User: A leucine on a loop of my target, a helix-turn-helix domain-containing protein, sits among several side chains of a nanobody. How does that interface respond to mutation?

Target: MFRNIRTKVATIPANNLRYYRIMKLMTQRELAKASGVSQVTISFTETMQSEPMGLTKQKLARALKVAPEKIFPPRGRGK

Starting nanobody: QVQLVESGGGLVQAGDSLRVSCAGSGFTFSKVYMGWFRQAPGKEREFVASILSSSSTYYADSVRGRFTISRDNAESMMYLQMNSLKPEDTAVYYCAALDVDGLDYDDEDVKLYWGQGTQVTVSS

Predicted complex (target, then binder):
Amino acid sequence: MFRNIRTKVATIPANNLRYYRIMKLMTQRELAKASGVSQVTISFTETMQSEPMGLTKQKLARALKVAPEKIFPPRGRGK
Amino acid sequence: QVQLVESGGGLVQAGDSLRVSCAGSGFTFSKVYMGWFRQAPGKEREFVASILSSSSTYYADSVRGRFTISRDNAESMMYLQMNSLKPEDTAVYYCAALDVDGLDYDDEDVKLYWGQGTQVTVSS
Repeated sequence: MFRNIRTKVATIPANNLRYYRIMKLMTQRELAKASGVSQVTISFTETMQSEPMGLTKQKLARALKVAPEKIFPPRGRGK
Repeated sequence: QVQLVESGGGLVQAGDSLRVSCAGSGFTFSKVYMGWFRQAPGKEREFVASILSSSSTYYADSVRGRFTISRDNAESMMYLQMNSLKPEDTAVYYCAALDVDGLDYDDEDVKLYWGQGTQVTVSS
């Protein structure tokens, strides 16, 4: 009958990008300019619609002058 | 109509304390994020400290433990208490205010509002 074809839905982990951007009083456009990361990518990252690649995480962290692990904590899935 | 006016700058010696103030008008003070930036001659303006409407605070690493930001929403005032001042703290200090409701999706019309600045000079 049905194969067991249900795809495990990946959960995009929470992050602190919006927190650090706002705490440094930056708009998404200003962060995009400073980091070289598109505003759309920033918005999708902050709303957990996508998880950025490692290079993108580094660009954002460098622009914010915050350690990447503070913005993007190691993955901890809930139970 | 938004006005931010800094005061309290001056000349002090290394190790001294100084408090700068920012008076705000033309907006609902309790609904904005506020902060301090500074600019030394020949350098870019840099972030110093911020305080959310919830009174959560954040500090640049270079000032953490020495500077304290606070706000008094009833008096429409923000403060920066600067302790253990060093010559490298010499700068014009600017008050800034930001309405966060427009930050996430369309920032073309969202602006930081700036004061005119107050000079802080720390001599050795």

Expert: Every structure and binding outcome here is a computed prediction, not a measurement. Numbering runs sequentially along each chain, without an antibody scheme. That leucine is target L25, surrounded by nanobody F37, S50, L98 and L112. Each round mutates the parent sequence, meaning the best nanobody so far.

User: Nanobody Y33 rests on target I22, V100 grazes target R18, and D107 skims target T27, Q28 and Q39. Does binding survive Y33V/V100L/D107E intact?

Expert: Yes, and it is predicted to improve, so this becomes the parent sequence. V33 meets target I22 and L25, L100 reaches I22, and E107 has no steady partner, while nanobody S50 leaves L25. Better hydrophobic coverage may help, though no mutation can be credited alone.

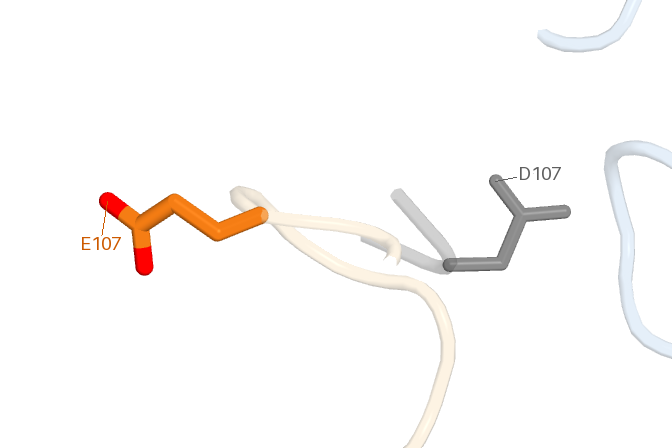
D107E, old side chain gray and overlaid on the new pose, new one orange, with no target residue (otherwise blue) near enough to draw. Only one of the repeated predictions is pictured each time, with dashes for its possible hydrogen bonds; some don't hold up in repeat predictions, and the text doesn't count them.

User: G35 in CDR1 just brushes target L25. Could G35R cost the nanobody some grip?

Expert: Yes, the predicted grip loosens sharply, and no reliable binding arrangement emerges. A long, charged arginine probably fits poorly beside that leucine.

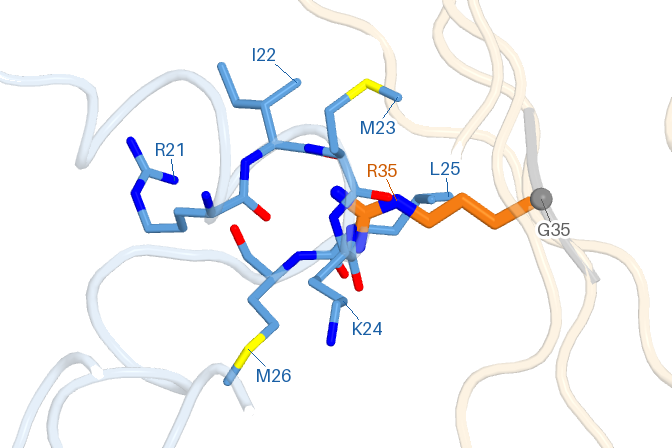
G35R overlaid on the parent's pose, with target R21 through M26.

User: V33 lies against target I22 and L25. Is V33G an upgrade over the parent sequence?

Expert: No, it's a predicted downgrade. The nanobody's placement becomes uncertain, plausibly because glycine has no side chain to cover those two hydrophobic residues.

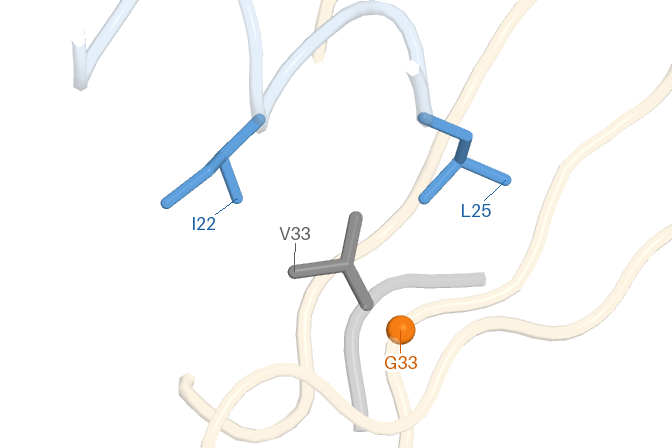
V33G with target I22 and L25.

User: Y58 in CDR2 covers target Y20, M23 and K24. Does binding survive Y58L intact?

Expert: Yes, and modelled binding improves greatly, so Y58L is carried forward. Leucine keeps the same partners, while nanobody V33 and S50 now also press on target M23. The smaller side chain may let the nanobody settle more snugly against this helix.

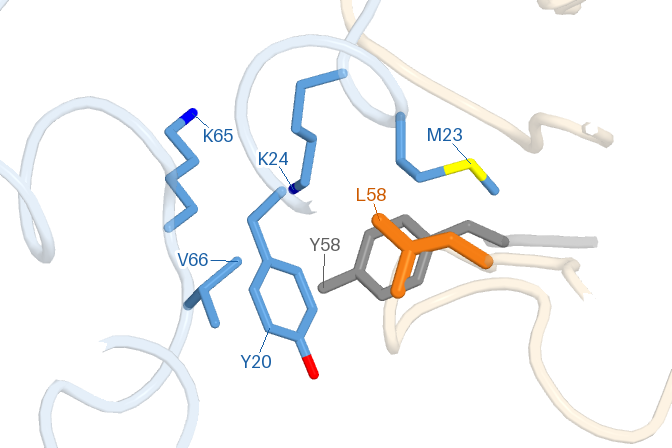
Y58L with target Y20, M23, K24, K65 and V66.

User: V32 has no steady partner, M34 grazes target L25, and L112 leans on it. Could V32A/M34L/L112K cost some grip?

Expert: No, the predicted grip stays about as before, and the parent sequence stands. K112 still leans on target L25, hydrogen-bonds to its backbone and forms a salt bridge with target E30. Nanobody E107 pairs with target R18, but V33 and S50 stop packing against target M23, perhaps offsetting those gains.

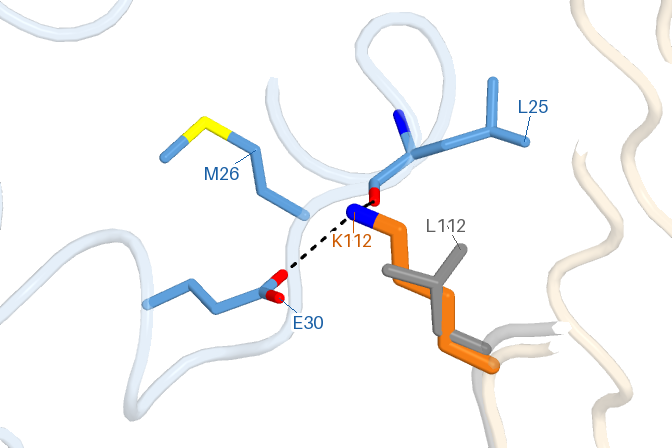
L112K with target L25, M26 and E30.

User: S56 skims target Y19 and M23, V110 skims target T27, and L112 rests on target L25. Is S56V/V110I/L112K an upgrade?

Expert: No, it's a sideways move in the predictions and isn't kept. V56 and I110 remain glancing contacts. K112 bonds to target E30 and the L25 backbone but no longer packs there, and nanobody V33 loses target I22 and M23. Polar gains may again be balancing lost packing.

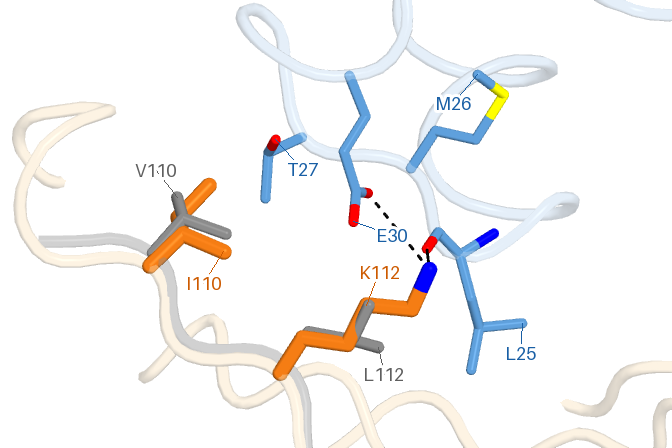
L112K/V110I with target L25, M26, T27 and E30.

User: L52 brushes target M23, and D104 forms a salt bridge with target R18. A96 grazes target L25, where L112 rests. Does binding survive L52N/A96N/D104Y/L112F intact?

Expert: No, it is predicted to weaken severely, with no dependable pose. Removing the salt bridge or crowding target L25 could be responsible, but the effects can't be separated.

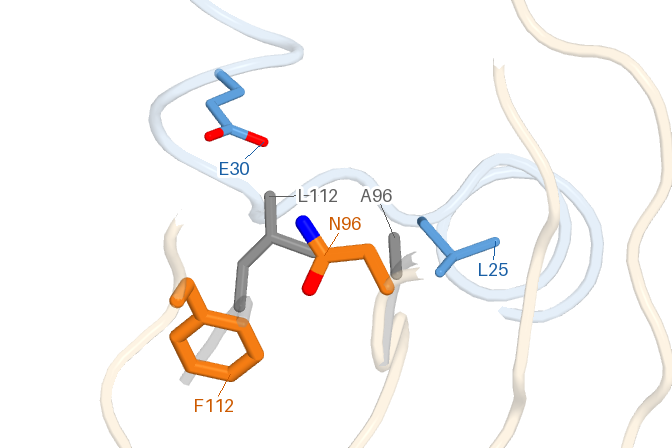
L112F/A96N overlaid on the parent's pose, with target L25 and E30.

User: G35 and A96 lightly touch target L25, as L52 does target M23. Could G35A/L52P/A96V cost some grip?

Expert: Yes, the computed grip loosens greatly, and the complex is left unresolved. Added bulk may crowd target L25, or proline may distort CDR2.

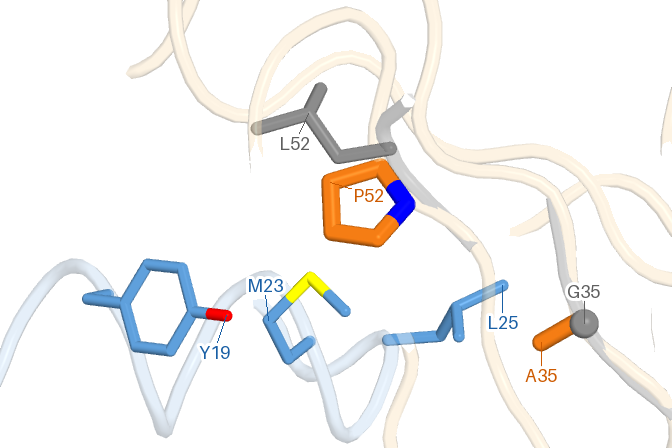
L52P/G35A overlaid on the parent's pose, with target Y19, M23 and L25.

User: V33 now contacts target I22, M23 and L25. Is V33L an upgrade?

Expert: No, it's a large predicted downgrade. Leucine keeps those partners, but nanobody L100 loses target I22. Valine's compact, branched shape probably covers the patch while leaving room for CDR3.

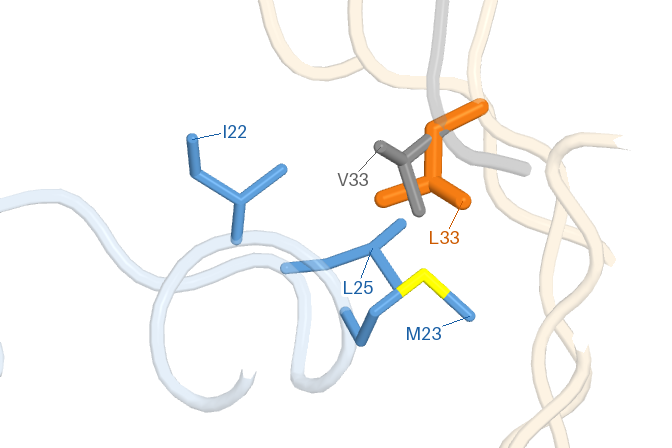
V33L with target I22, M23 and L25.

User: In CDR3, A96 grazes target L25, L98 covers target I22 and L25, L103 brushes target R18, and Y105 has no steady partner. Does binding survive A96S/L98F/L103I/Y105H intact?

Expert: No, modelled binding weakens greatly, and the pose shifts. S96 and F98 lose target L25, though F98 keeps I22. I103 and H105 only skim target R18 and Q39, respectively, and nanobody E107 loses its hold on target R21 and Q28. Uncovering L25 may contribute.

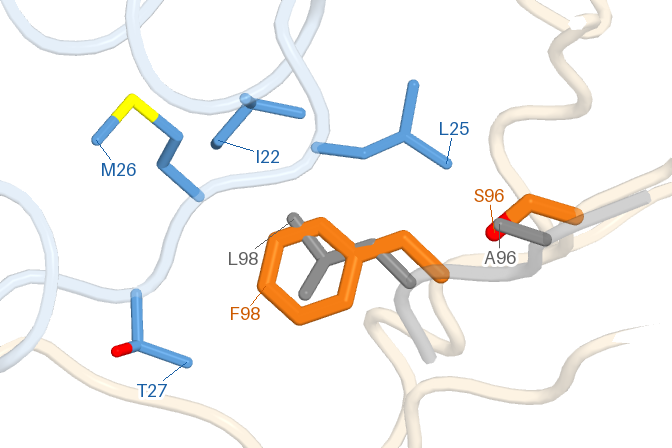
L98F/A96S with target I22, L25, M26 and T27.

User: S50 sits against target M23 and hydrogen-bonds to its backbone. L52 and T57 graze that methionine, T57 also target Y19, and E107 pairs with target R21 while resting on Q28. Could S50R/L52S/T57R/E107D cost some grip?

Expert: Yes, the expected grip loosens drastically, leaving no trustworthy arrangement. Arginine may not fit where serine meets the backbone, though any of these mutations could contribute.

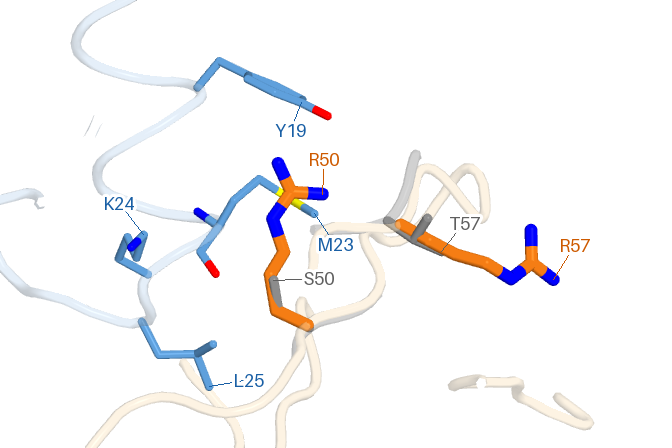
S50R/T57R overlaid on the parent's pose, with target Y19, M23, K24 and L25.

User: K31 and D101 lack steady partners, S56 skims target Y19 and M23, and L112 rests on target L25. Is K31N/S56V/D101G/L112K an upgrade?

Expert: Yes, it's a predicted upgrade and becomes the parent sequence. V56 now presses on target Y19 and M23. K112 keeps target L25, adding the backbone hydrogen bond and the salt bridge to target E30. Nanobody Y105 settles on target R18 and hydrogen-bonds to R21.

This time the existing packing survives, which may explain the gain. S56V and L112K brought no net benefit alongside V110I, so N31 or G101 may help indirectly, although neither has a steady contact to show how.

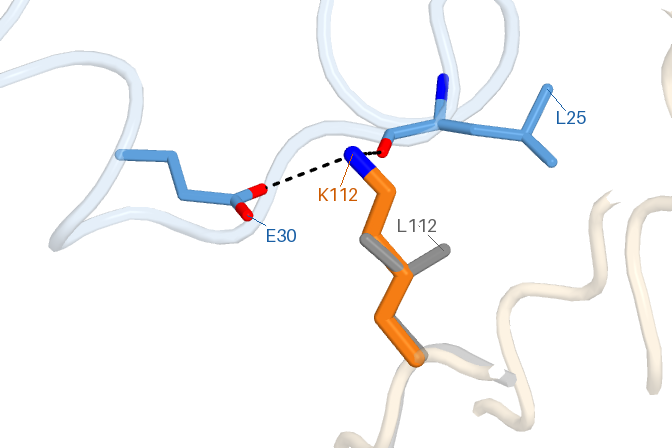
L112K with target L25 and E30.

User: S50 still holds the backbone of target M23. Does binding survive S50E intact?

Expert: No, predicted binding weakens sharply, with no settled pose. This spot probably needs a small, neutral hydrogen-bond donor, and glutamate is longer and charged.

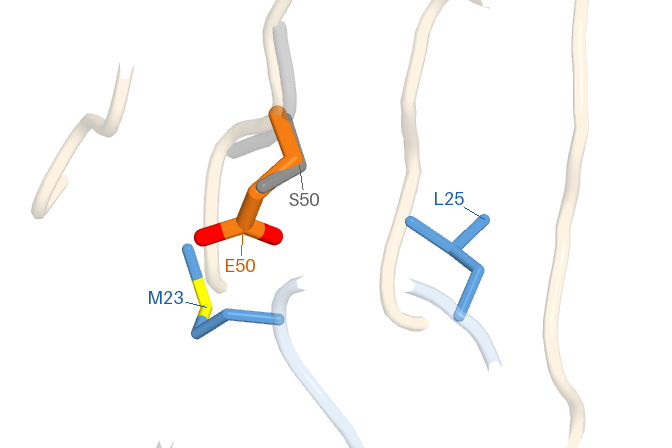
S50E overlaid on the parent's pose, with target M23 and L25.

User: L52 only brushes target M23. Could L52E cost some grip?

Expert: Yes, the modelled grip loosens greatly. E52 actually makes fuller contact with target M23, but nanobody V33 loses its own. Placing a charge against methionine likely costs more than the added contact returns.

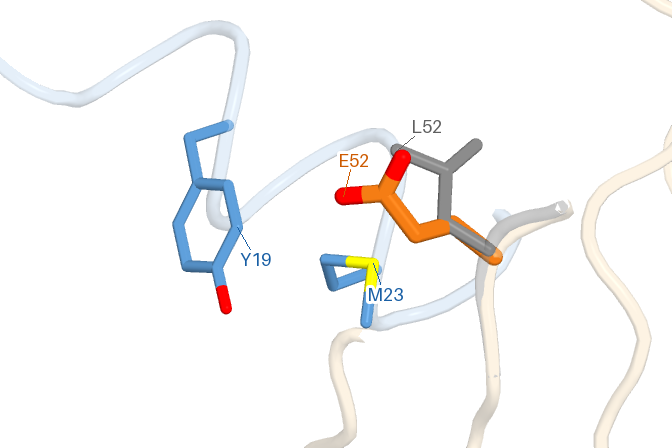
L52E with target Y19 and M23.

User: S50 bonds to target M23, L98 covers target I22 and L25, and Y105 engages target R18 and R21. Is S50D/L98F/Y105F an upgrade?

Expert: No, it's a steep predicted downgrade, without a credible pose. Charge at 50, bulk at 98 and loss of the tyrosine hydroxyl are all possible causes.

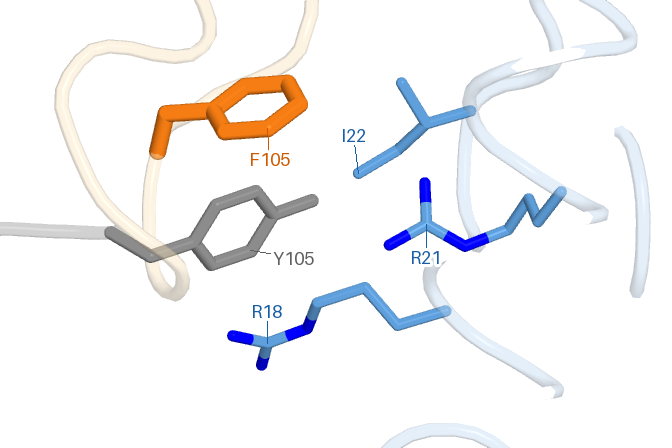
Y105F with target R18, R21 and I22.

User: V33 contacts target I22, M23 and L25, G35 grazes L25, V56 covers target Y19 and M23, and E107 holds target R21 and Q28. Does binding survive V33K/G35Y/V56M/E107H intact?

Expert: No, it is computed to weaken greatly. Y35 covers target I22, M23 and L25 and bonds to the I22 backbone, while nanobody D106 and W114 reach target Q28 and L25, respectively. However, K33 keeps only target I22, M56 keeps only Y19, and H107 merely skims target T27. Nanobody L98 and L100 lose I22, and Y105 loses its bond to R21. These losses apparently outweigh the new contacts.

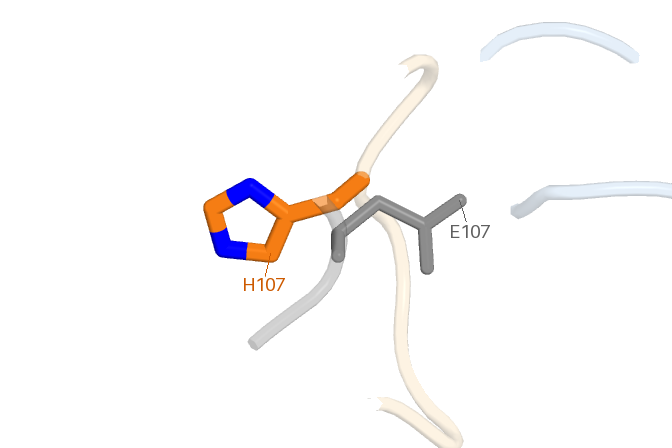
E107H, the old nanobody overlaid on the new pose, with no target residue near enough to draw.

User: Which design comes out best overall?

Expert: The one carrying K31N/Y33V/S56V/Y58L/V100L/D101G/D107E/L112K. It is predicted to bind far better than the start, with a confidently modelled interface.

Final nanobody: QVQLVESGGGLVQAGDSLRVSCAGSGFTFSNVVMGWFRQAPGKEREFVASILSSSVTLYADSVRGRFTISRDNAESMMYLQMNSLKPEDTAVYYCAALDLGGLDYDEEDVKKYWGQGTQVTVSS

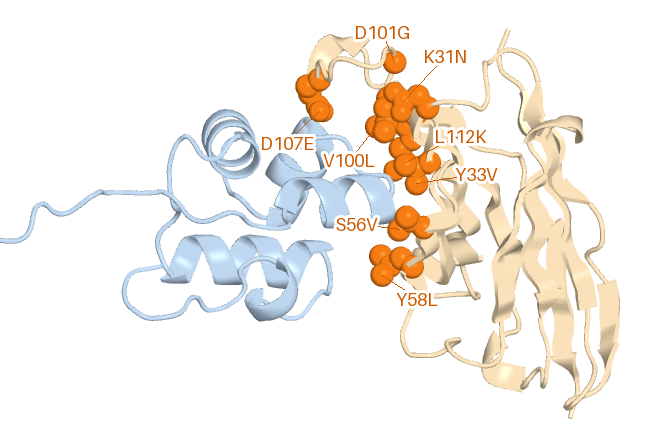
The final complex, target pale blue and nanobody pale orange, with side chains that differ from the start as orange spheres.

User: What does this target want from a binder?

Expert: The predictions favor closely fitted hydrophobic cover over target I22, M23 and L25, supplied by nanobody V33, F37, V56, L58, L98 and L100, with F47 against target K24. The clearest single-mutation preferences are leucine over tyrosine at 58, and valine over glycine or leucine at 33.

Around that core, they favor polar contacts that leave the packing intact. Nanobody S50 bonds to the target M23 backbone, Y105 and acidic E107 engage target R21, and basic K112 reaches target E30 and the L25 backbone. Support for the last three comes only from combined mutations.

They disfavor arginine at nanobody position 35 and glutamate at 50 or 52, suggesting that 35 should stay tiny, 50 small and neutral, and 52 hydrophobic. Replacing A96 or L98 also looks risky, though neither is tested alone. Avoid adding a contact at the expense of the packing on target I22, M23 and L25.